# A helical minibinder on a DUF2577 domain

## The starting interface

The starting design was an 81-residue minibinder that laid helices 1 and 4 against a DUF2577 domain-containing protein from Lactobacillaceae.

Target sequence: MQARGGGPNDYADIVFGKVIATGPLQVQLSNNMVLPVSVLMVGRHASKYQAKLTYSDRTTEGDVKRTETVTIDESLQAGDGVAMIRADGGQSWYIFEKLGGGA

Starting binder sequence: SREERLREMQHLLVQAMEKVYGLKDNKEFQKFKRLVESGSIKSESELRKAFDKVVKSVKSPRIKERMESFYDALLKIFGLN

Predicted complex (target, then binder):
Amino acid sequence: MQARGGGPNDYADIVFGKVIATGPLQVQLSNNMVLPVSVLMVGRHASKYQAKLTYSDRTTEGDVKRTETVTIDESLQAGDGVAMIRADGGQSWYIFEKLGGGA
Amino acid sequence: SREERLREMQHLLVQAMEKVYGLKDNKEFQKFKRLVESGSIKSESELRKAFDKVVKSVKSPRIKERMESFYDALLKIFGLN
């Protein structure tokens, strides 16, 4: 294992934050520092994306399995908690999940 | 180096599984965590296989899919794809 560097941000880490604005995106950390949109990247599960859903459909001929493409909108809103990867010594932050959003 | 990036990816996987995906008490996750801590995973192929065992143990299709998305995101972030 290689452990070199100067400060606590030398390694990638998982960090939690709160969305405080979305136009432009701003995320506040627990130490009250605000991350501007210029250092933020938004991952699939904090955005709007396509997914396939398979379900049983009751028809006059009986139950059948159907698969449909749906749009899932997990876009960020003010008040949302987020999980992020802190990378590049704190210069890049990748949001990969919304927290407390339910399903 | 590529070896350093692979190690960092492993630590992030452990942190996300424990803190975000709710796997702290999952037995396959605990085995994976021990492999990471011992430095036993030396290659991308070994990492994929070890990760797959954890995913297979997860009952929720939703969590499985998010774990896969996270893995893929890490590969891109660390230039391992």

All structures and outcomes here were computed, and none was measured in an assay.

The binder's Leu12, Val20, Tyr21, Phe70 and Ile77 covered a hydrophobic strand surface that included the target's Ile14, Phe16, Ile85, Tyr94 and Phe96. Beside it, the binder's Glu65 and Arg66 met a polar edge formed by the target's Arg44, His45, Glu74 and Glu97.

Each variant was made from, and compared with, the best design so far, called the template. All edits were to the binder.

## Around the target's His45 and Glu97

The first variant was Glu8Asp/Arg66His/Ala73Arg. In helix 1, Glu8 grazed the target's Tyr11 and Ala12. In helix 4, Arg66 lay against the target's His45 and formed salt bridges with its Glu74 and Glu97, while Ala73 touched its Tyr94. Predicted affinity fell sharply, and no reliable pose emerged. Histidine is shorter than arginine and mostly neutral, and a long cation at position 73 may have crowded the target's tyrosine.

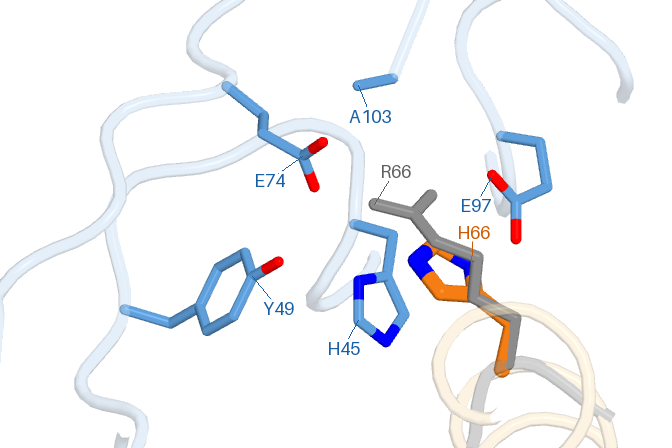
Arg66His, overlaid on the template's pose near the target's His45, Glu74 and Glu97, with the old side chain gray, the new one orange and target residues blue. These views use one predicted model apiece and draw its polar contacts as dashes; the discussion ignores those that don't recur across predictions.

Tyr21Ala/Phe78Lys replaced two aromatic residues. Tyr21, in helix 1, rested on the target's Phe96 and Glu97 and hydrogen-bonded to the latter; Phe78, in helix 4, touched its Ala12. The predicted effect was strongly negative, leaving the binder's position uncertain. Alanine offers neither a ring nor a hydroxyl, and lysine brings charge to a nonpolar contact, so either edit could have been responsible.

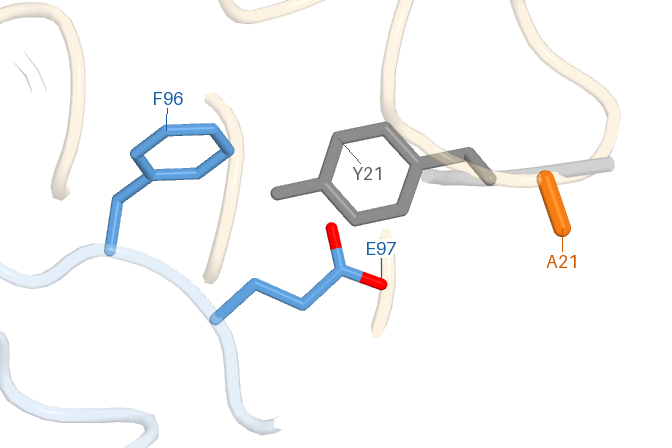
Tyr21Ala beside the target's Phe96 and Glu97.

Next came Glu4Lys/Arg62Lys/Glu65Gln. Glu4 had no stable contact. Arg62, in helix 4, hydrogen-bonded to the backbone of the target's Gly102 and Ala103, and Glu65 paired with its Arg44 and hydrogen-bonded to its His45. Predicted affinity fell. Neither lysine held a contact, and Gln65 only brushed the target's His45. Neutral glutamine cannot form a salt bridge, a plausible cost alongside the lost backbone bonds.

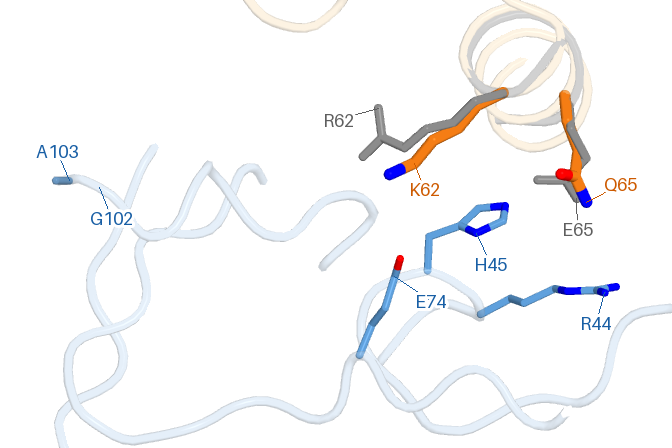
Glu65Gln and Arg62Lys with the target's Arg44, His45, Gly102 and Ala103.

Tyr21Leu/Arg66Asn changed two residues that converged on the target's Glu97, the tyrosine through a hydrogen bond and the arginine through a salt bridge. The result was a large drop in predicted affinity, with no dependable model of the complex. Leucine kept hydrophobic bulk and asparagine kept polarity, but together they probably left that carboxylate poorly partnered.

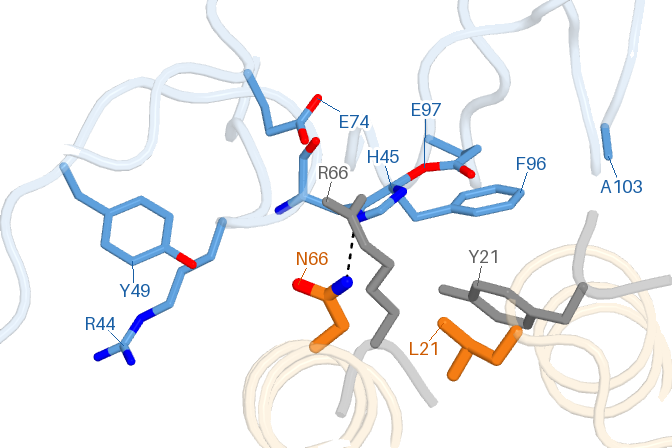
Arg66Asn and Tyr21Leu near the target's His45, Glu74, Phe96 and Glu97.

## The target's Phe96 and its surroundings

In His11Asn/Val20Ala/Arg62Tyr, the edits fell on a helix 1 histidine without a lasting contact, the valine lying on the target's Phe16, Phe96 and Glu97, and the arginine bonded to its C-terminal backbone. Predicted affinity fell steeply, and the binder could not be placed with confidence. Trimming valine may have opened a gap over the aromatic rings, though tyrosine also removed the charge at position 62.

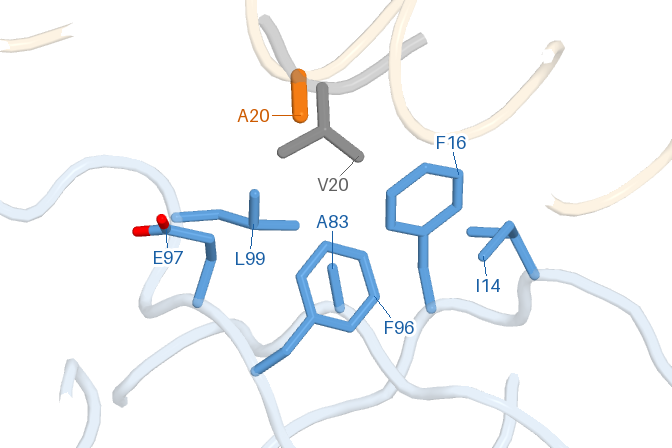
Val20Ala, overlaid on the template's pose, among the target's Phe16, Ala83, Phe96 and Glu97.

Gln15Lys/Tyr21Lys/Ser69Thr followed. Gln15, in helix 1, lay on the target's Ile14, Tyr21 on its Phe96 and Glu97, and Ser69, in helix 4, hydrogen-bonded to its His45. This had a strongly negative predicted effect and gave no trustworthy pose. Lysine could in principle pair with the target's Glu97, but its flexible chain is probably a poor substitute for a ring against phenylalanine.

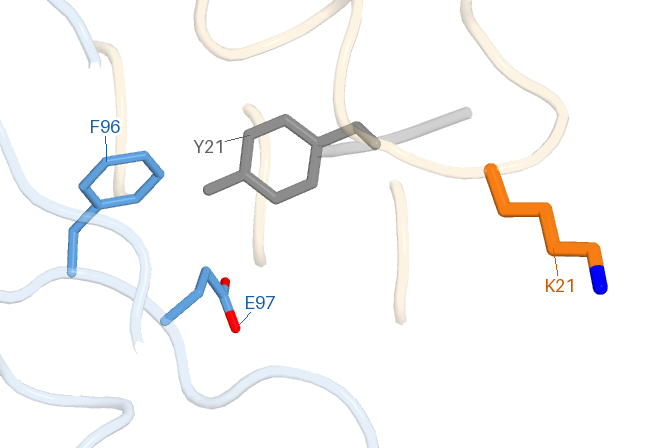
Tyr21Lys, overlaid on the template's pose, by the target's Phe96 and Glu97.

Arg62Gln/Arg66Glu exchanged the arginine at the target's C-terminal backbone and the one bridging its Glu74 and Glu97. Predicted affinity was much lower, and the arrangement of the chains was unresolved. Replacing two cations with an amide and an acid beside the target's glutamates likely turned attraction into repulsion.

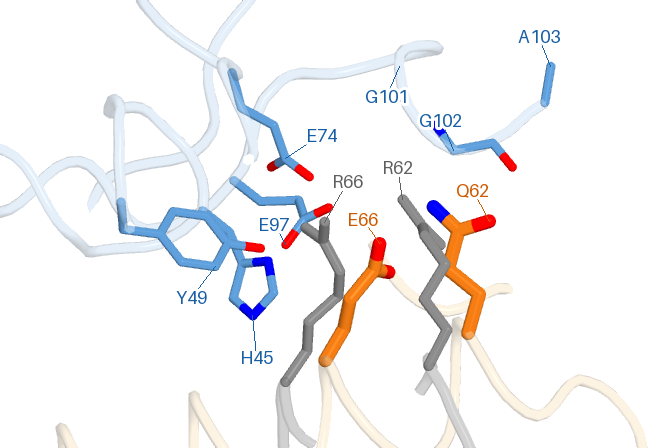
Arg66Glu and Arg62Gln near the target's Glu74, Glu97, Gly102 and Ala103.

Tyr21Lys/Phe70Ile altered two rings that touched the target's Phe96. Phe70, in the middle of helix 4, also reached its Ile14 and Ile85. The predicted effect was heavily negative, and no convincing complex formed in the model. Isoleucine is hydrophobic but shorter and branched near the backbone, so it may not have spanned the patch. Its own cost was unclear, since Tyr21Lys had already appeared in an unfavorable variant.

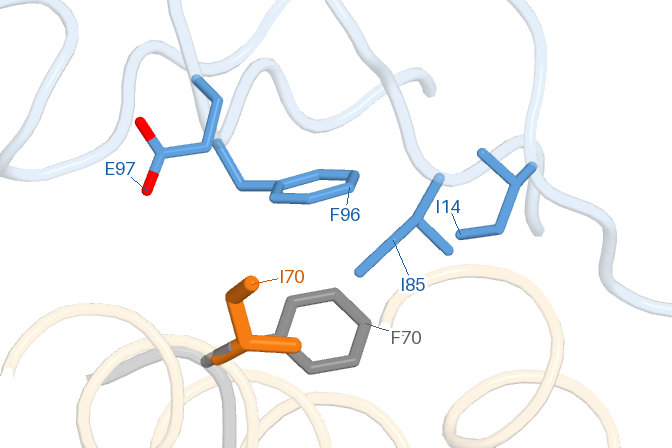
Phe70Ile, overlaid on the template's pose, facing the target's Ile14, Ile85 and Phe96.

Glu4Phe/Arg7Tyr/Tyr21Arg put rings at two helix 1 positions lacking stable contacts and replaced the tyrosine on the target's Phe96 and Glu97. Predicted affinity dropped a long way, and the pose was uncertain. Only Tyr21 had touched the target, making its loss the likeliest cause; a positive charge apparently could not stand in for its ring.

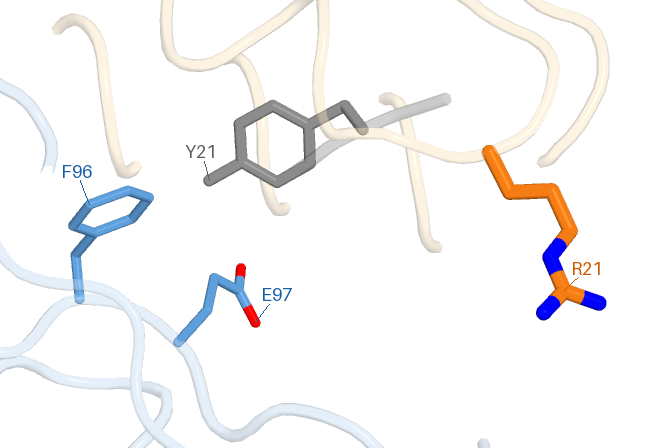
Tyr21Arg next to the target's Phe96 and Glu97.

## The beginning of helix 1 and the rim

Glu3Arg/Glu4Gln changed two acids at the beginning of helix 1, neither in regular contact with the target. Predicted affinity rose, and this variant became the template. The new residues made no lasting contacts either, so direct interactions did not explain the gain. A less negative helix may have suited the target's nearby Asp10 and Asp13, but that was conjecture.

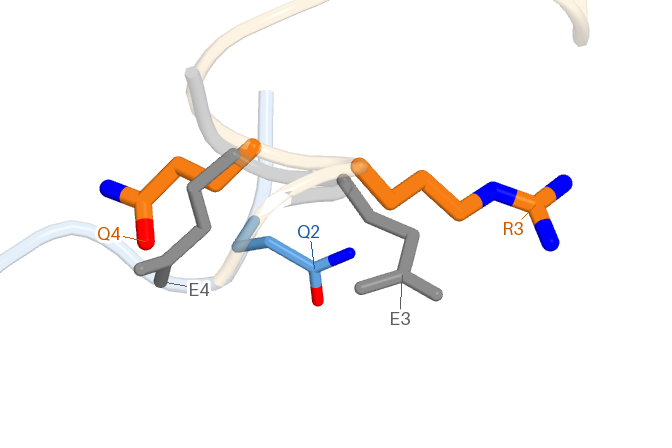
Glu4Gln and Glu3Arg with the target's Gln2.

Gln4Glu/Arg5Lys/Ser69Thr edited two helix 1 residues without stable contacts, plus the serine that now only skimmed the target's Arg44 and His45. The predicted effect was strongly negative, with no well-defined pose. Such light contacts hardly accounted for it. Threonine's branch may have crowded the interface or strained the helix, and the acid restored at position 4 may have contributed.

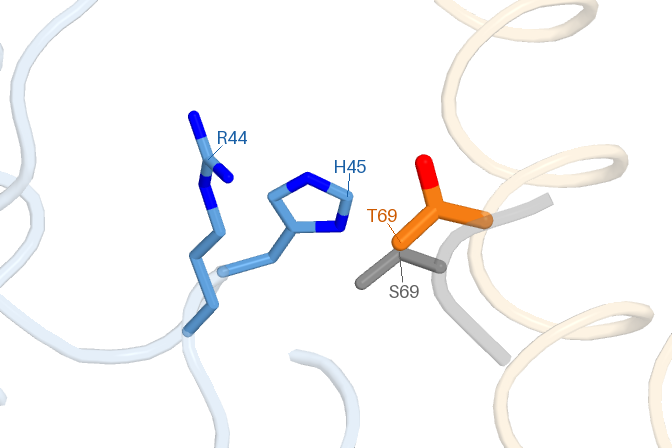
Ser69Thr beside the target's Arg44 and His45.

The next variant was Glu8Leu/Arg66Phe/Phe78Tyr. Glu8 grazed the target's Tyr11 and Ala12, Arg66 bridged its Glu74 and Glu97, and Phe78 sat on its Ala12. Predicted affinity fell markedly. Phe66 still lay against the target's His45 and Glu97, but the salt bridges were gone, as was that between the binder's Glu65 and the target's Arg44. Leu8 and Tyr78 made only glancing contacts. A nonpolar ring probably served this polar edge badly.

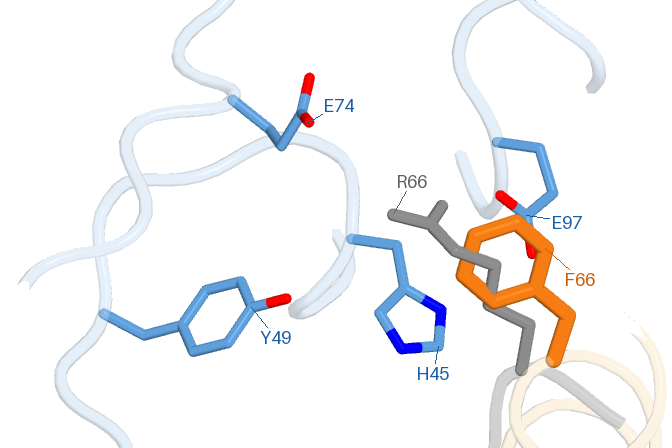
Arg66Phe among the target's His45, Tyr49, Glu74 and Glu97.

## The target's Ile14 and the polar edge

Leu12Gln/Val20Ala/Ser69Asp involved the helix 1 leucine covering the target's Ala12, Asp13 and Ile14, the valine on its Phe16 and Phe96, and the serine near its Arg44 and His45. A large fall in predicted affinity followed, without a credible pose. A polar glutamine and a small alanine likely weakened hydrophobic packing along helix 1, although the new acid could also have mattered.

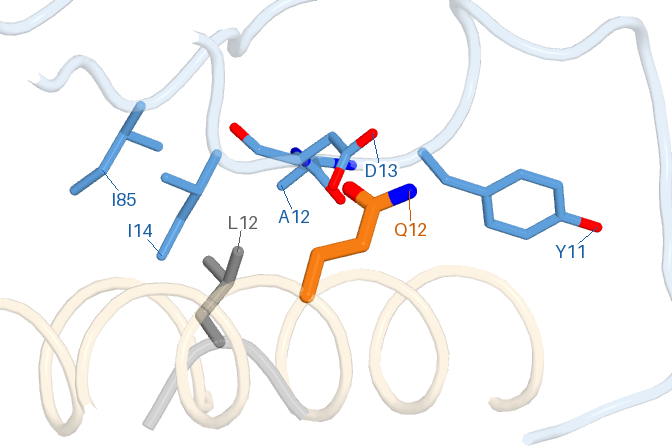
Leu12Gln, overlaid on the template's pose, over the target's Ala12, Asp13 and Ile14.

Leu12Phe/Gln15Thr/Glu65Arg changed the same leucine, the glutamine now just brushing the target's Ile14, and the glutamate paired with its Arg44. The predicted effect was severely negative, and the binder's placement became unreliable. Arg65 would have set like charges face to face, and phenylalanine may have been too bulky for the leucine's place.

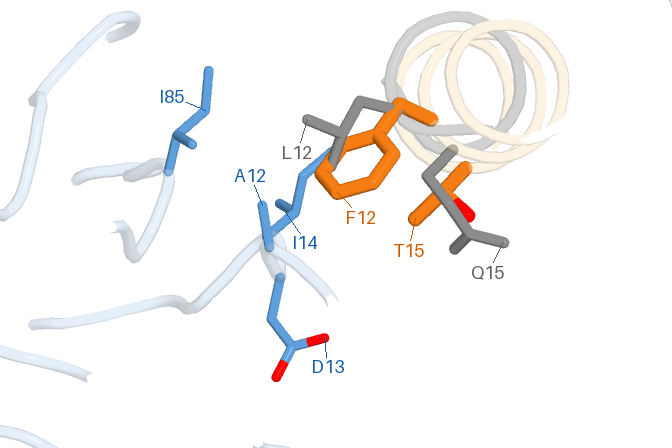
Leu12Phe and Gln15Thr near the target's Ala12, Asp13, Ile14 and Ile85.

Gln15Tyr/Glu65Asp/Arg66Ser touched both helices. Gln15 lightly met the target's Ile14, Glu65 bonded to its Arg44 and His45, and Arg66 bridged its Glu74 and Glu97. The predicted effect was positive, and all three edits were carried into the new template.

The pose shifted. Tyr15 lay across the target's Ile14 and Phe16, Asp65 kept the glutamate's bonds while also packing against its His45, and Ser66 touched its His45 and hydrogen-bonded to its Glu97. The binder's Arg62 took over the salt bridges to the target's Glu74 and Glu97, and Val20 reached its Ala83. Meanwhile, Tyr21 lost its hydrogen bond and Ile77 left the target's Tyr94. Shorter side chains may have let helix 4 settle closer while the new ring extended the hydrophobic contact, but no edit was tested alone.

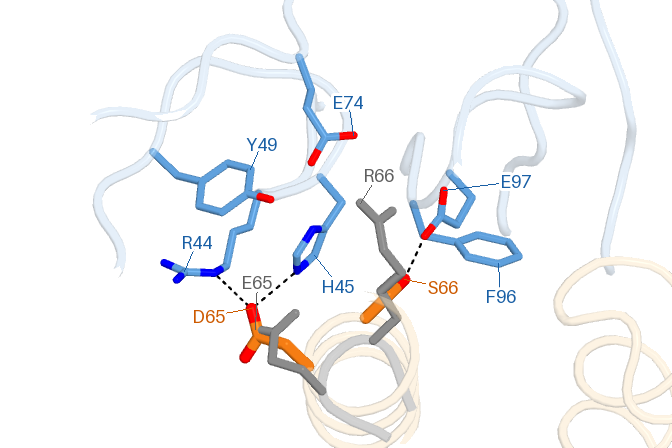
Arg66Ser and Glu65Asp with the target's Arg44, His45, Glu74 and Glu97.

## Along helix 4

Asp65Pro/Ile77Met/Gly79Ser replaced the acid bound to the target's Arg44 and His45, the isoleucine on its Ile85 and Ala87, and a loop glycine with no stable contact. Predicted affinity fell greatly, and no pose could be trusted. Proline was the most obvious suspect, since it removes the charge and tends to disrupt a helix.

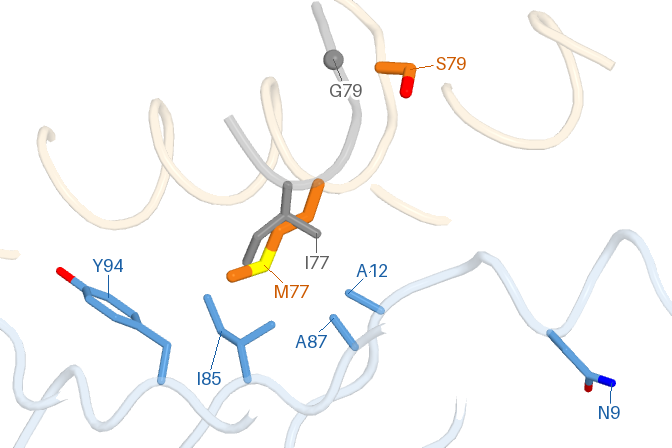
Ile77Met and Gly79Ser near the target's Ala12, Ile85, Ala87 and Tyr94.

Arg62Val/Ser66Arg moved the arginine one helical turn along. Arg62 had bridged the target's Glu74 and Glu97, Ser66 had hydrogen-bonded to its Glu97, and both had touched its His45. The predicted effect was strongly negative. Val62 held no contact, while Arg66 regained both salt bridges, and the hydrogen bonds of the binder's Tyr21 and Ser69 returned. However, Val20 lost the target's Phe16 and Ala83, and Tyr21 lost its Phe96. The restored polar bonds apparently did not make up for the lost packing.

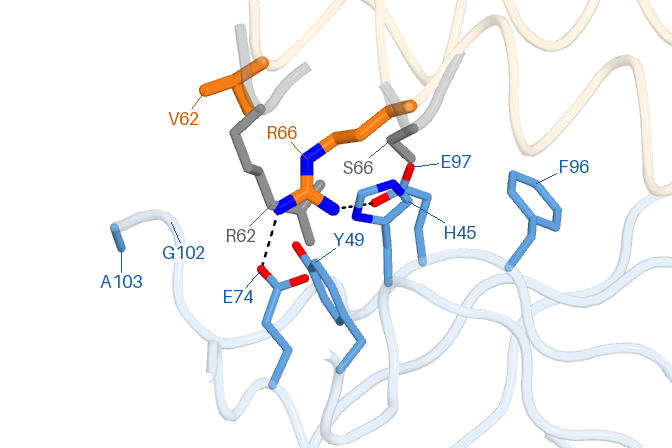
Ser66Arg and Arg62Val near the target's His45, Glu74, Phe96 and Glu97.

Ile63Val/Asp65Asn shortened an isoleucine that had no regular target contact and neutralized the acid facing the target's Arg44 and His45. Predicted affinity fell sharply, with the pose left in doubt. Asparagine nearly matches aspartate in shape, which suggested that the charge mattered, though valine may also have disturbed the binder's own packing.

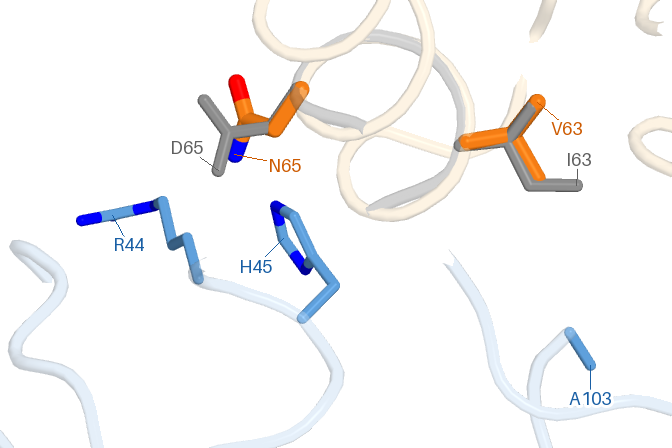
Asp65Asn and Ile63Val, overlaid on the template's pose, near the target's Arg44 and His45.

## The whole interface

The best design overall carried Glu3Arg/Glu4Gln/Gln15Tyr/Glu65Asp/Arg66Ser. Its interface was modelled with confidence, and its predicted affinity was far above that of the starting design.

Final binder sequence: SRRQRLREMQHLLVYAMEKVYGLKDNKEFQKFKRLVESGSIKSESELRKAFDKVVKSVKSPRIKDSMESFYDALLKIFGLN

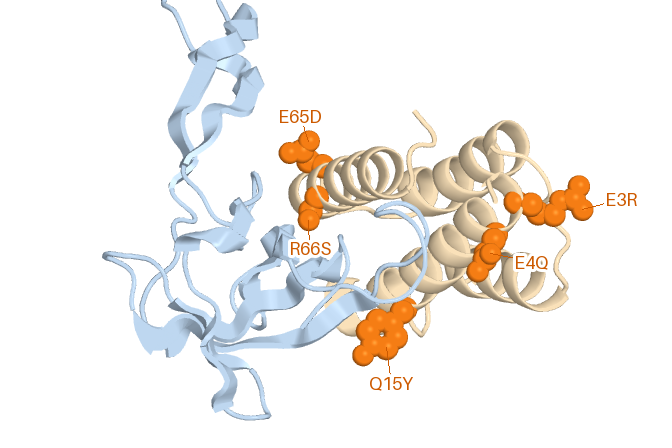
The final complex, with the target pale blue, the binder pale orange and the side chains that differed from the start as orange spheres.

Because edits always came in groups, the preferences at single positions remained inferences. On the target's strand surface, the predictions favored broad hydrophobic cover: Leu12 and Tyr15 over its Ile14, Val20 between its Phe16 and Phe96, the rings of Tyr21 and Phe70 on its Phe96, and Leu74 and Ile77 on its Ile85. Ala73 and Phe78 completed the cover at the target's Tyr94 and Ala12. Every variant that replaced Tyr21 lost heavily in predicted affinity, whereas its hydrogen bond appeared dispensable.

At the polar edge, the predictions favored an acid at binder position 65 for the target's Arg44 and an arginine within reach of its Glu74 and Glu97. The best arrangement placed that arginine at 62, with aspartate at 65 and a small serine at 66. They also favored a less acidic beginning to helix 1, for reasons the contacts did not reveal.

The predictions disfavored variants that shrank the hydrophobic residues or made them polar, removed or reversed the charge at 65, removed Arg62, put an acid or a ring at 66, or replaced Ser69 with threonine or aspartate.